Substitutions in a minibinder against a CheX-like domain

The target is a chemotaxis phosphatase CheX-like domain-containing protein.

Target sequence: MPATENATPQNEIVNRLDTAVSEVFEMMLERSCDPLDGDVTIVDGRIMARIQFTGAITGECILYASQATAEVTAEALLGAVSQPCDPMVDDAIGELCNMIAGGWKNKLEHPQASCLISVPAVTREGLIGLEGKFGTKFSRTYSFQGNVFGILLAF

Starting binder: MSYPERVLREFEETLEEAKRLGVPPEKIESLKGIGRRLARVVDIGNDSEDAMANFLFRLSEKAMEEANR

Predicted starting complex, target first:
């Protein structure tokens, strides 16, 4: 039967993303994180962590959040060394994005195919990176302790 | 010894120094837990070794800053 598109069914891509997010929060924060239905607008989502995929998939994974959400999430990860406006917030968000992207790529149906992820690039410019570079985009939002962040997959 | 194992060992050695200098033991054990969990994430291929190294170095640096206050 001829393939109509070369993409994995949309529900499977998003379900695998939800699983990857849940695993990272359980493994690293020992906490749950709930996916949200629908398109939830994130006000003041200036912090963006970006990961590039190469190899079996060419694309990117972007985690974006407000400063307040990033601080709550980083405090949950770091606990013992957090302070207000702690510069480790960017490192924590970068690591979360990296682990989510890594976990998601490892759930692809062709695990023997090599797919590499870049080091995370964290910026505070918020409006960059939603250009139409890739033909397919998947967007999900999540709630952690009442704070909303988003993940965008593009490939 | 693999690179992630060396990174984790060095991280834990720095944390032991922070404990000797007065950082509470329960805080030190919490930080070691972060290191062990991250090393496992790297071991299963869900994170890069360089990202782990940078993150744990920064975390131990913060612990030593606290120890010196």
């Amino acid at each position: 039967m001829p393939a109509t598109e070369n993409a994995t069914p949309q529900n499977e891509i998003v379900n695998r993303l939800d699983t990857a997010v849940s695993e990272v929060f359980e493994m690293m924060l020992e906490r749950s994180c709930d996916p949200l239905d629908g398109d939830v607008t994130i006000v003041d989502g200036r912090i963006m962590a970006r990961i590039q995929f190469t190899g079996a998939i060419t694309g990117e994974c972007i985690l974006y959040a407000s400063q307040a959400t990033a601080e709550v999430t980083a405090e949950a990860l770091l606990g013992a060394v957090s302070q207000p406006c702690d510069p480790m917030v960017d490192d924590a968000i970068g690591e979360l994005c990296n682990m989510i992207a890594g976990g998601w790529k490892n759930k692809l149906e062709h695990p023997q195919a090599s797919c590499l992820i870049s080091v995370p690039a964290v910026t505070r410019e918020g409006l960059i990176g939603l250009e139409g570079k890739f033909g397919t985009k998947f967007s999900r939002t999540y709630s952690f302790q009442g704070n909303v962040f988003g993940i965008l997959l593009a490939f | 010894m693999s690179y992630p194992e060396r990174v984790l060992r060095e991280f834990e050695e720095t944390l032991e120094e922070a404990k000797r200098l007065g950082v509470p033991p329960e805080k030190i054990e919490s930080l070691k837990g972060i290191g062990r969990r991250l090393a496992r994430v790297v071991d299963i291929g869900n994170d890069s070794e360089d990202a782990m190294a940078n993150f744990l170095f920064r975390l131990s640096e913060k612990a030593m800053e606290e120890a010196n206050r």

All structures and binding effects here, however plausible, are predictions rather than measurements.

In the starting binder, our first baseline, K27 touches target A80 and hydrogen-bonds to its backbone, while S30 has no steady partner. Should we expect K to R at position 27 and S to Y at position 30 to boost binding?

Result: Yes, a boost is predicted, and this mutant becomes the baseline. R27 bonds to the target backbone at L78, while Y30 lies against L77, L78 and G79 and bonds to the backbone at A76, L77 and G79. Both side chains may help by gripping this helix end.

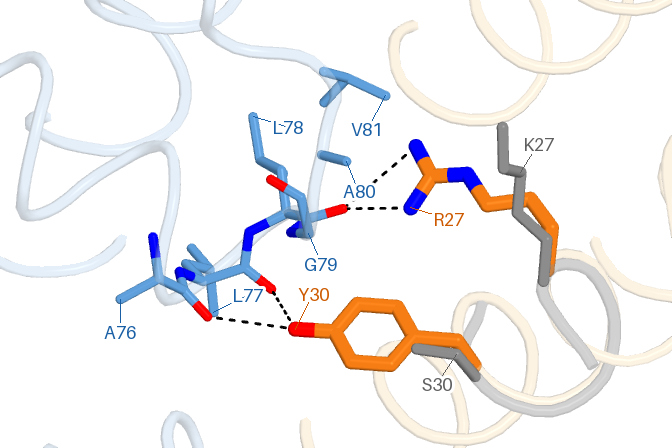
Positions 27 (K to R) and 30 (S to Y) near target A76 through V81, with old side chains gray, new ones orange and target residues blue. In every panel, a dashed line is a polar contact in that particular model; the description keeps to bonds found in a majority of the models.

Binder A51 grazes target E95 and N98, and L59 rests on target M88. Should A to D at position 51 with L to Y at position 59 be avoided?

Result: Yes, predicted binding drops sharply. D51 hydrogen-bonds to target N98 and Y59 reaches target L78, but binder Y30 loses backbone bonds. Repulsion from E95 or crowding by the new ring may be responsible.

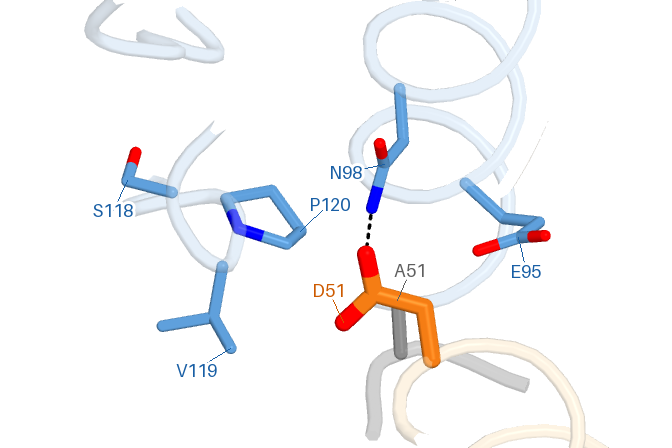
A to D at position 51, near target E95 and N98.

Like A51, binder M52 only brushes target E95. What is the outcome of A to G at position 51 with M to W at position 52?

Result: A large predicted reduction. Neither newcomer gains a firm contact, and binder N46 loses target G102 and N106. Glycine may loosen the helix, though its effect is not isolated.

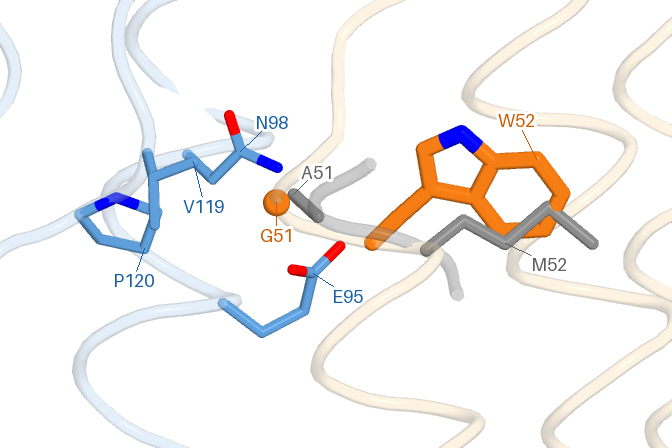
Positions 51 (A to G) and 52 (M to W) near target E95 and N98.

Binder R27 and Y30 hold the target backbone from A76 to G79. Claim: R to K at position 27 with Y to K at position 30 makes a better binder. Agree or disagree?

Result: Disagree; it is predicted to bind worse. Neither lysine settles on the target, suggesting that flexible, charged side chains cannot replace that packing and hydrogen bonding.

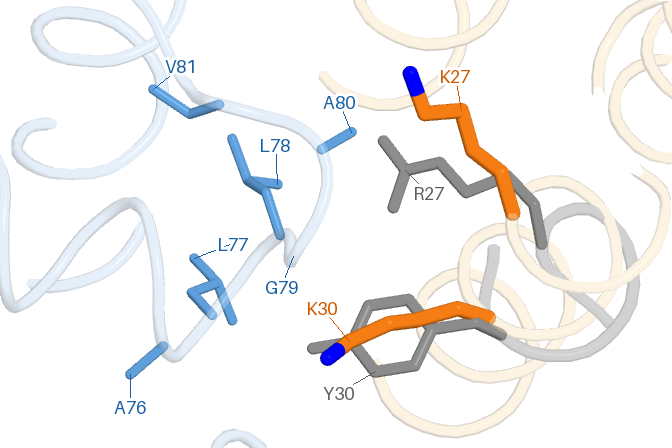
Positions 27 (R to K) and 30 (Y to K) near target A76 through V81.

Binder L38 touches target E95 and M99, while N46 meets target G102, G103 and N106. How would you rate L to M at position 38 with N to Y at position 46?

Result: Neutral, the prediction suggests, so the baseline stays. M38 touches target M28 and E95. Y46 hydrogen-bonds to target E23 and K107 and covers M27 and G103. The substitutions may offset each other, or the added contacts may be worth little.

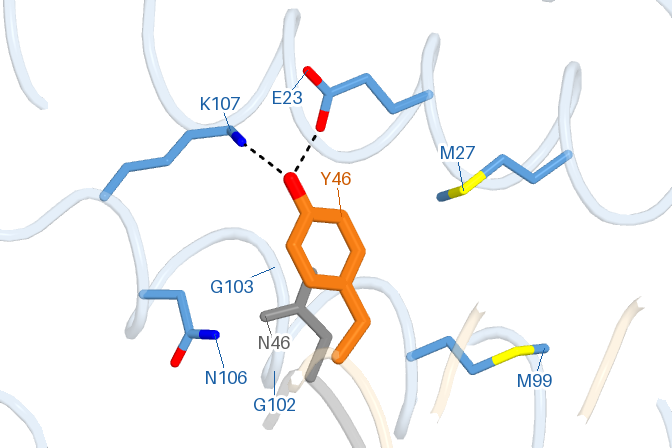
N to Y at position 46, near target E23, M27 and K107.

Binder F55 sits against target M88, D91 and E95, and R58 forms a salt bridge with that D91. Do F to Y at position 55 and R to F at position 58 improve or spoil binding?

Result: They are predicted to spoil it badly. Y55 bonds to the backbone of target L77, and F58 touches target L78, M88 and D91. Losing the salt bridge or burying a hydroxyl could outweigh these contacts.

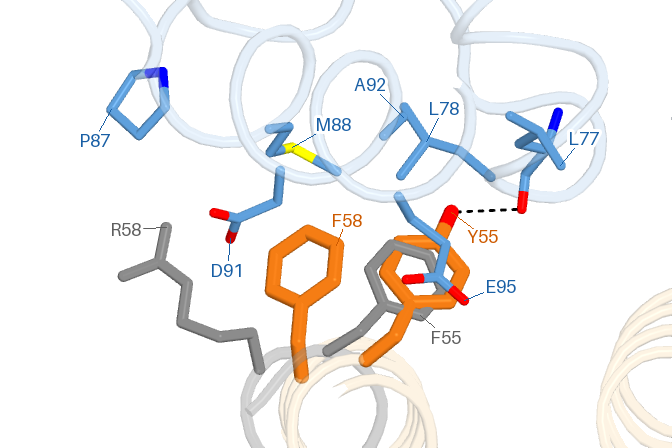
Positions 55 (F to Y) and 58 (R to F) near target M88, D91 and E95.

Binder D47 hydrogen-bonds to target N98 and touches M99, close to the like-charged E95 that binder F55 contacts. Should we expect a boost from D to N at position 47 with F to I at position 55?

Result: No, expect a steep decline. The mutant cannot be placed reliably on the target, so contacts offer no explanation. Loss of the aromatic ring is one possibility.

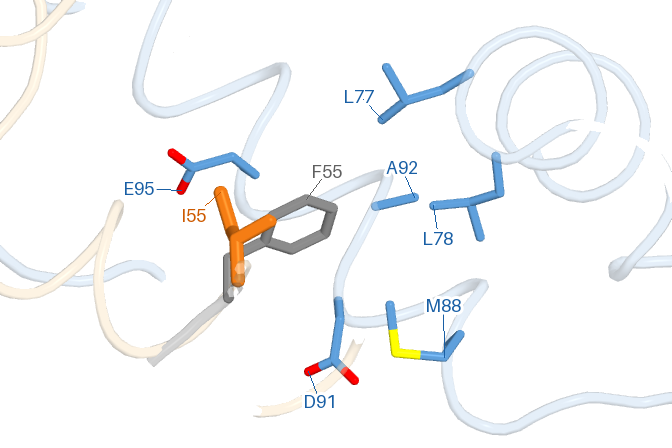
F to I at position 55, overlaid on the baseline pose near target M88, D91 and E95.

Binder Y30 grips the target around L77, and L59 touches target M88. Should Y to M at position 30 with L to F at position 59 be avoided?

Result: Yes, computed binding falls steeply. Both new residues touch target L78, but methionine cannot supply tyrosine's hydrogen bonds, and binder F55 loses target M88. Either loss could matter.

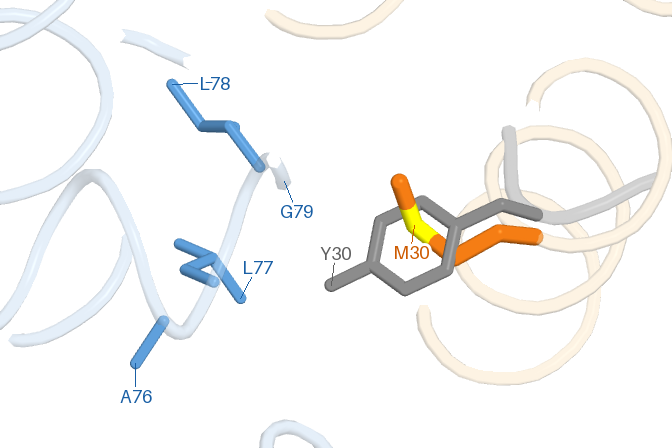
Y to M at position 30, near target A76 through G79.

Binder L38 rests on target E95 and M99, while S48 skims target N98, I117 and V119. What comes of L to F at position 38 with S to D at position 48?

Result: A reduction in predicted binding. F38 adds target M28, and D48 stays peripheral. The contacts do not explain the decline.

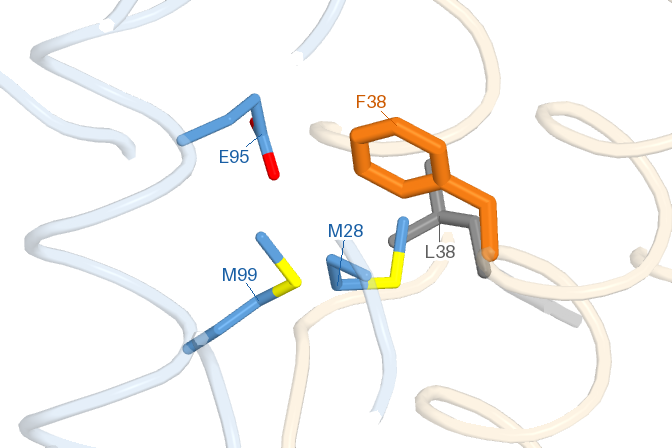
L to F at position 38, near target M28, E95 and M99.

Binder N46 hydrogen-bonds to target N106, and D47 to target N98, near the acidic E95. Claim: N to Y at position 46 with D to L at position 47 beats the baseline. Agree or disagree?

Result: Agree, it is predicted to bind better and becomes the baseline. Y46 bonds to target E23 and K107 and spreads over M27, G102, G103 and N106. L47 lies against target E95, N98 and M99. Since Y46 brought no gain alongside M38, removing the charge repulsion plausibly helps, though neither substitution is tested alone.

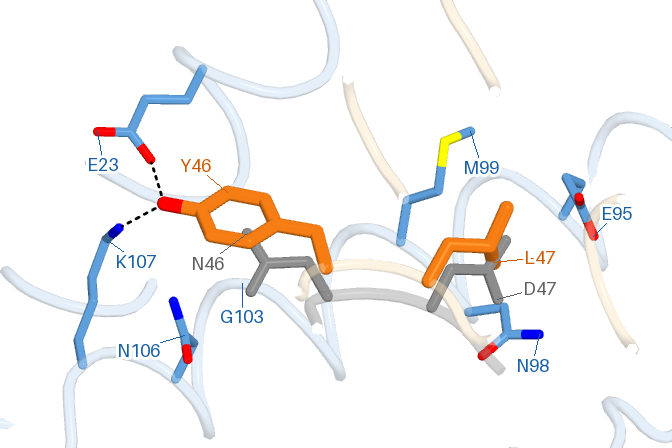
Positions 46 (N to Y) and 47 (D to L) near target E23, E95, M99 and K107.

Binder G45 lightly touches target G102 and N106, while Y46 reaches target E23 and K107. How would you rate G to S at position 45 with Y to Q at position 46?

Result: Very harmful, by prediction. The S45 backbone bonds to target N106, but Q46 makes little contact and binder I44 loses its hold. Losing the broad ring probably contributes.

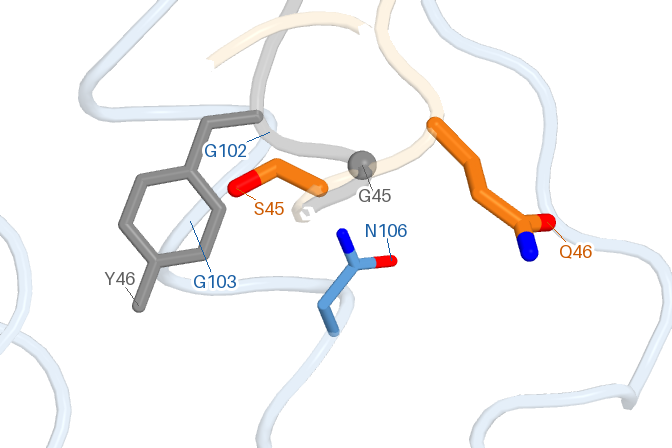
Positions 45 (G to S) and 46 (Y to Q) near target G102, G103 and N106, with the old binder overlaid on the new pose.

Binder R37 touches target M28 and bonds to its backbone, while L59 now only grazes target L78 and M88. Do R to N at position 37 and L to M at position 59 improve or spoil binding?

Result: Neither, as modelled, so the baseline stays. N37 bonds to the backbone of target M27 and M28, and M59 meets target L78. Asparagine seems able to fill arginine's role.

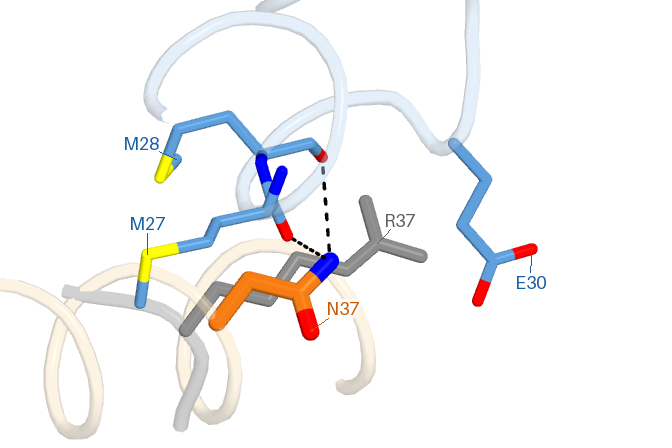
R to N at position 37, near target M27, M28 and E30.

Binder Y30 hydrogen-bonds to target A76 and L77, and Y46 to target E23 and K107. Should we expect a boost from Y to R at position 30 with Y to G at position 46?

Result: No, expect a large decline. R30 keeps much of the old footprint, whereas G46 hardly reaches the target, making position 46 the likelier cause.

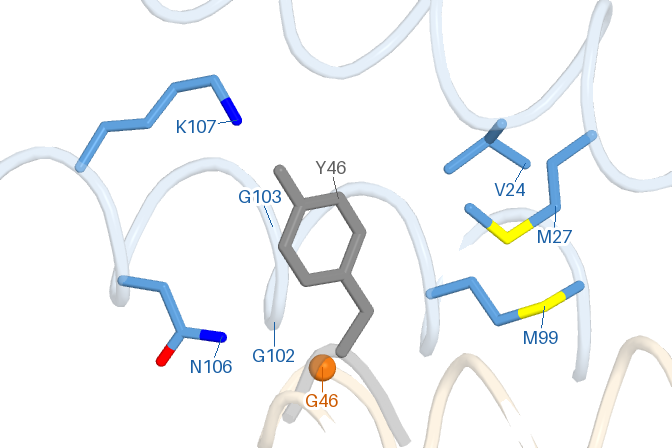
Y to G at position 46, near target M27, G103 and K107.

Binder I34 leans on target L78, and F55 on target M88, D91 and E95. Should I to K at position 34 with F to W at position 55 be avoided?

Result: Yes, modelled binding drops greatly. K34 bonds to the backbone of target M28 and A76, while W55 trades target M88 for L78 and A92. A charge among nonpolar residues or an oversized ring may be costly.

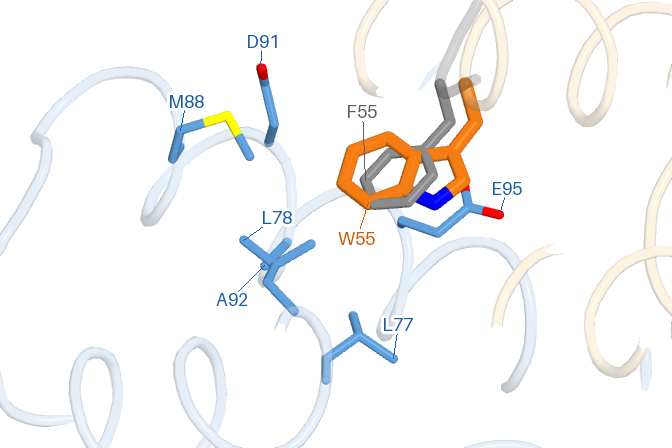
F to W at position 55, near target L78, M88 and A92.

Binder R37 holds the backbone of target M28, and R40 brushes target M27. What is the outcome of R to L at position 37 with R to M at position 40?

Result: A large predicted reduction, with no dependable placement on the target. Unlike arginine or asparagine, leucine has no side-chain hydrogen-bond donor, which may matter, as may the combined loss of charge.

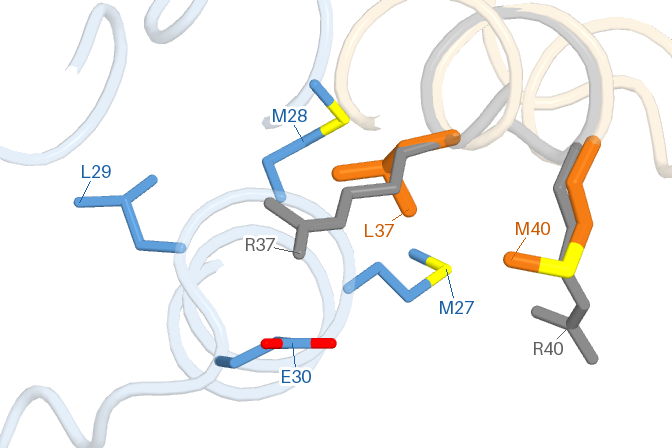
Positions 37 (R to L) and 40 (R to M), overlaid on the baseline pose near target M27 and M28.

Binder V41 nestles among target M27, M28 and M99, while M52 grazes target E95. Claim: V to N at position 41 with M to H at position 52 binds better. Agree or disagree?

Result: Disagree; predicted binding is far worse. H52 hydrogen-bonds to target E95, but N41 loses target M28. A polar amide probably suits this methionine cluster poorly.

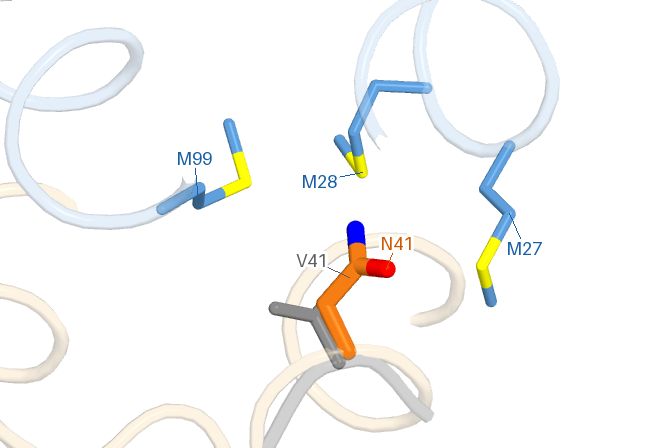
V to N at position 41, near target M27, M28 and M99.

Binder Y30 covers target L78 and G79, and V41 contacts the target's methionine cluster. How would you rate Y to S at position 30 with V to F at position 41?

Result: Harmful, the prediction suggests. S30 has no steady contact, and although F41 adds target V24, binder Y46 loses target M27. The missing tyrosine or the added bulk could be responsible.

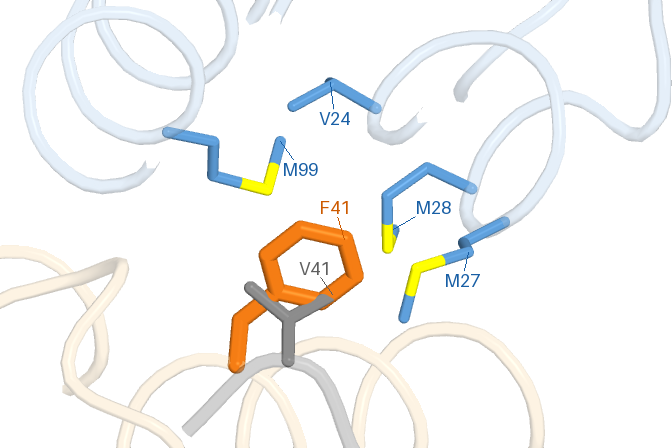
V to F at position 41, near target V24, M27, M28 and M99.

The best design carries R27, Y30, Y46 and L47, and its predicted binding is far better than that of the start.

Final binder: MSYPERVLREFEETLEEAKRLGVPPERIEYLKGIGRRLARVVDIGYLSEDAMANFLFRLSEKAMEEANR

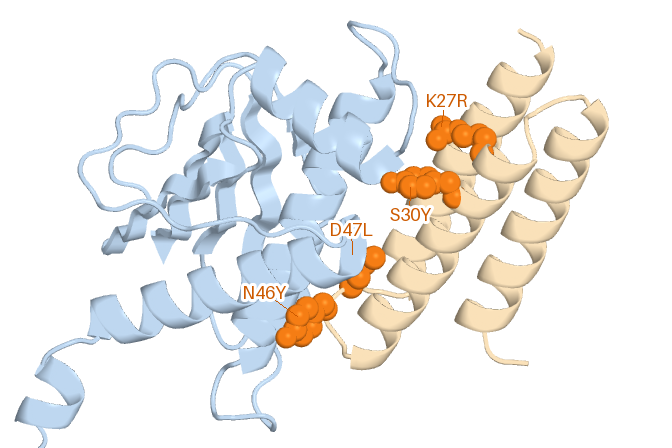
The final complex, with the target pale blue, the binder pale orange and side chains that differ from the start as orange spheres.

The predictions favor tyrosines at binder positions 30 and 46, the first holding the target's helix end around L77, with binder R27 alongside, and the second covering target G102 and G103 while reaching E23 and K107. They favor moderately sized nonpolar side chains at binder positions 34, 38, 41 and 47, a hydrogen-bond donor at 37, phenylalanine at 55, and arginine at 58 facing target D91.

Because the substitutions come in pairs, these individual preferences are inferences. The predictions argue against acidic residues near target E95, polar residues at binder positions 34 and 41, glycine at 51, and larger rings at 55 or aromatic residues at 59. Added contacts alone do not ensure better predicted binding.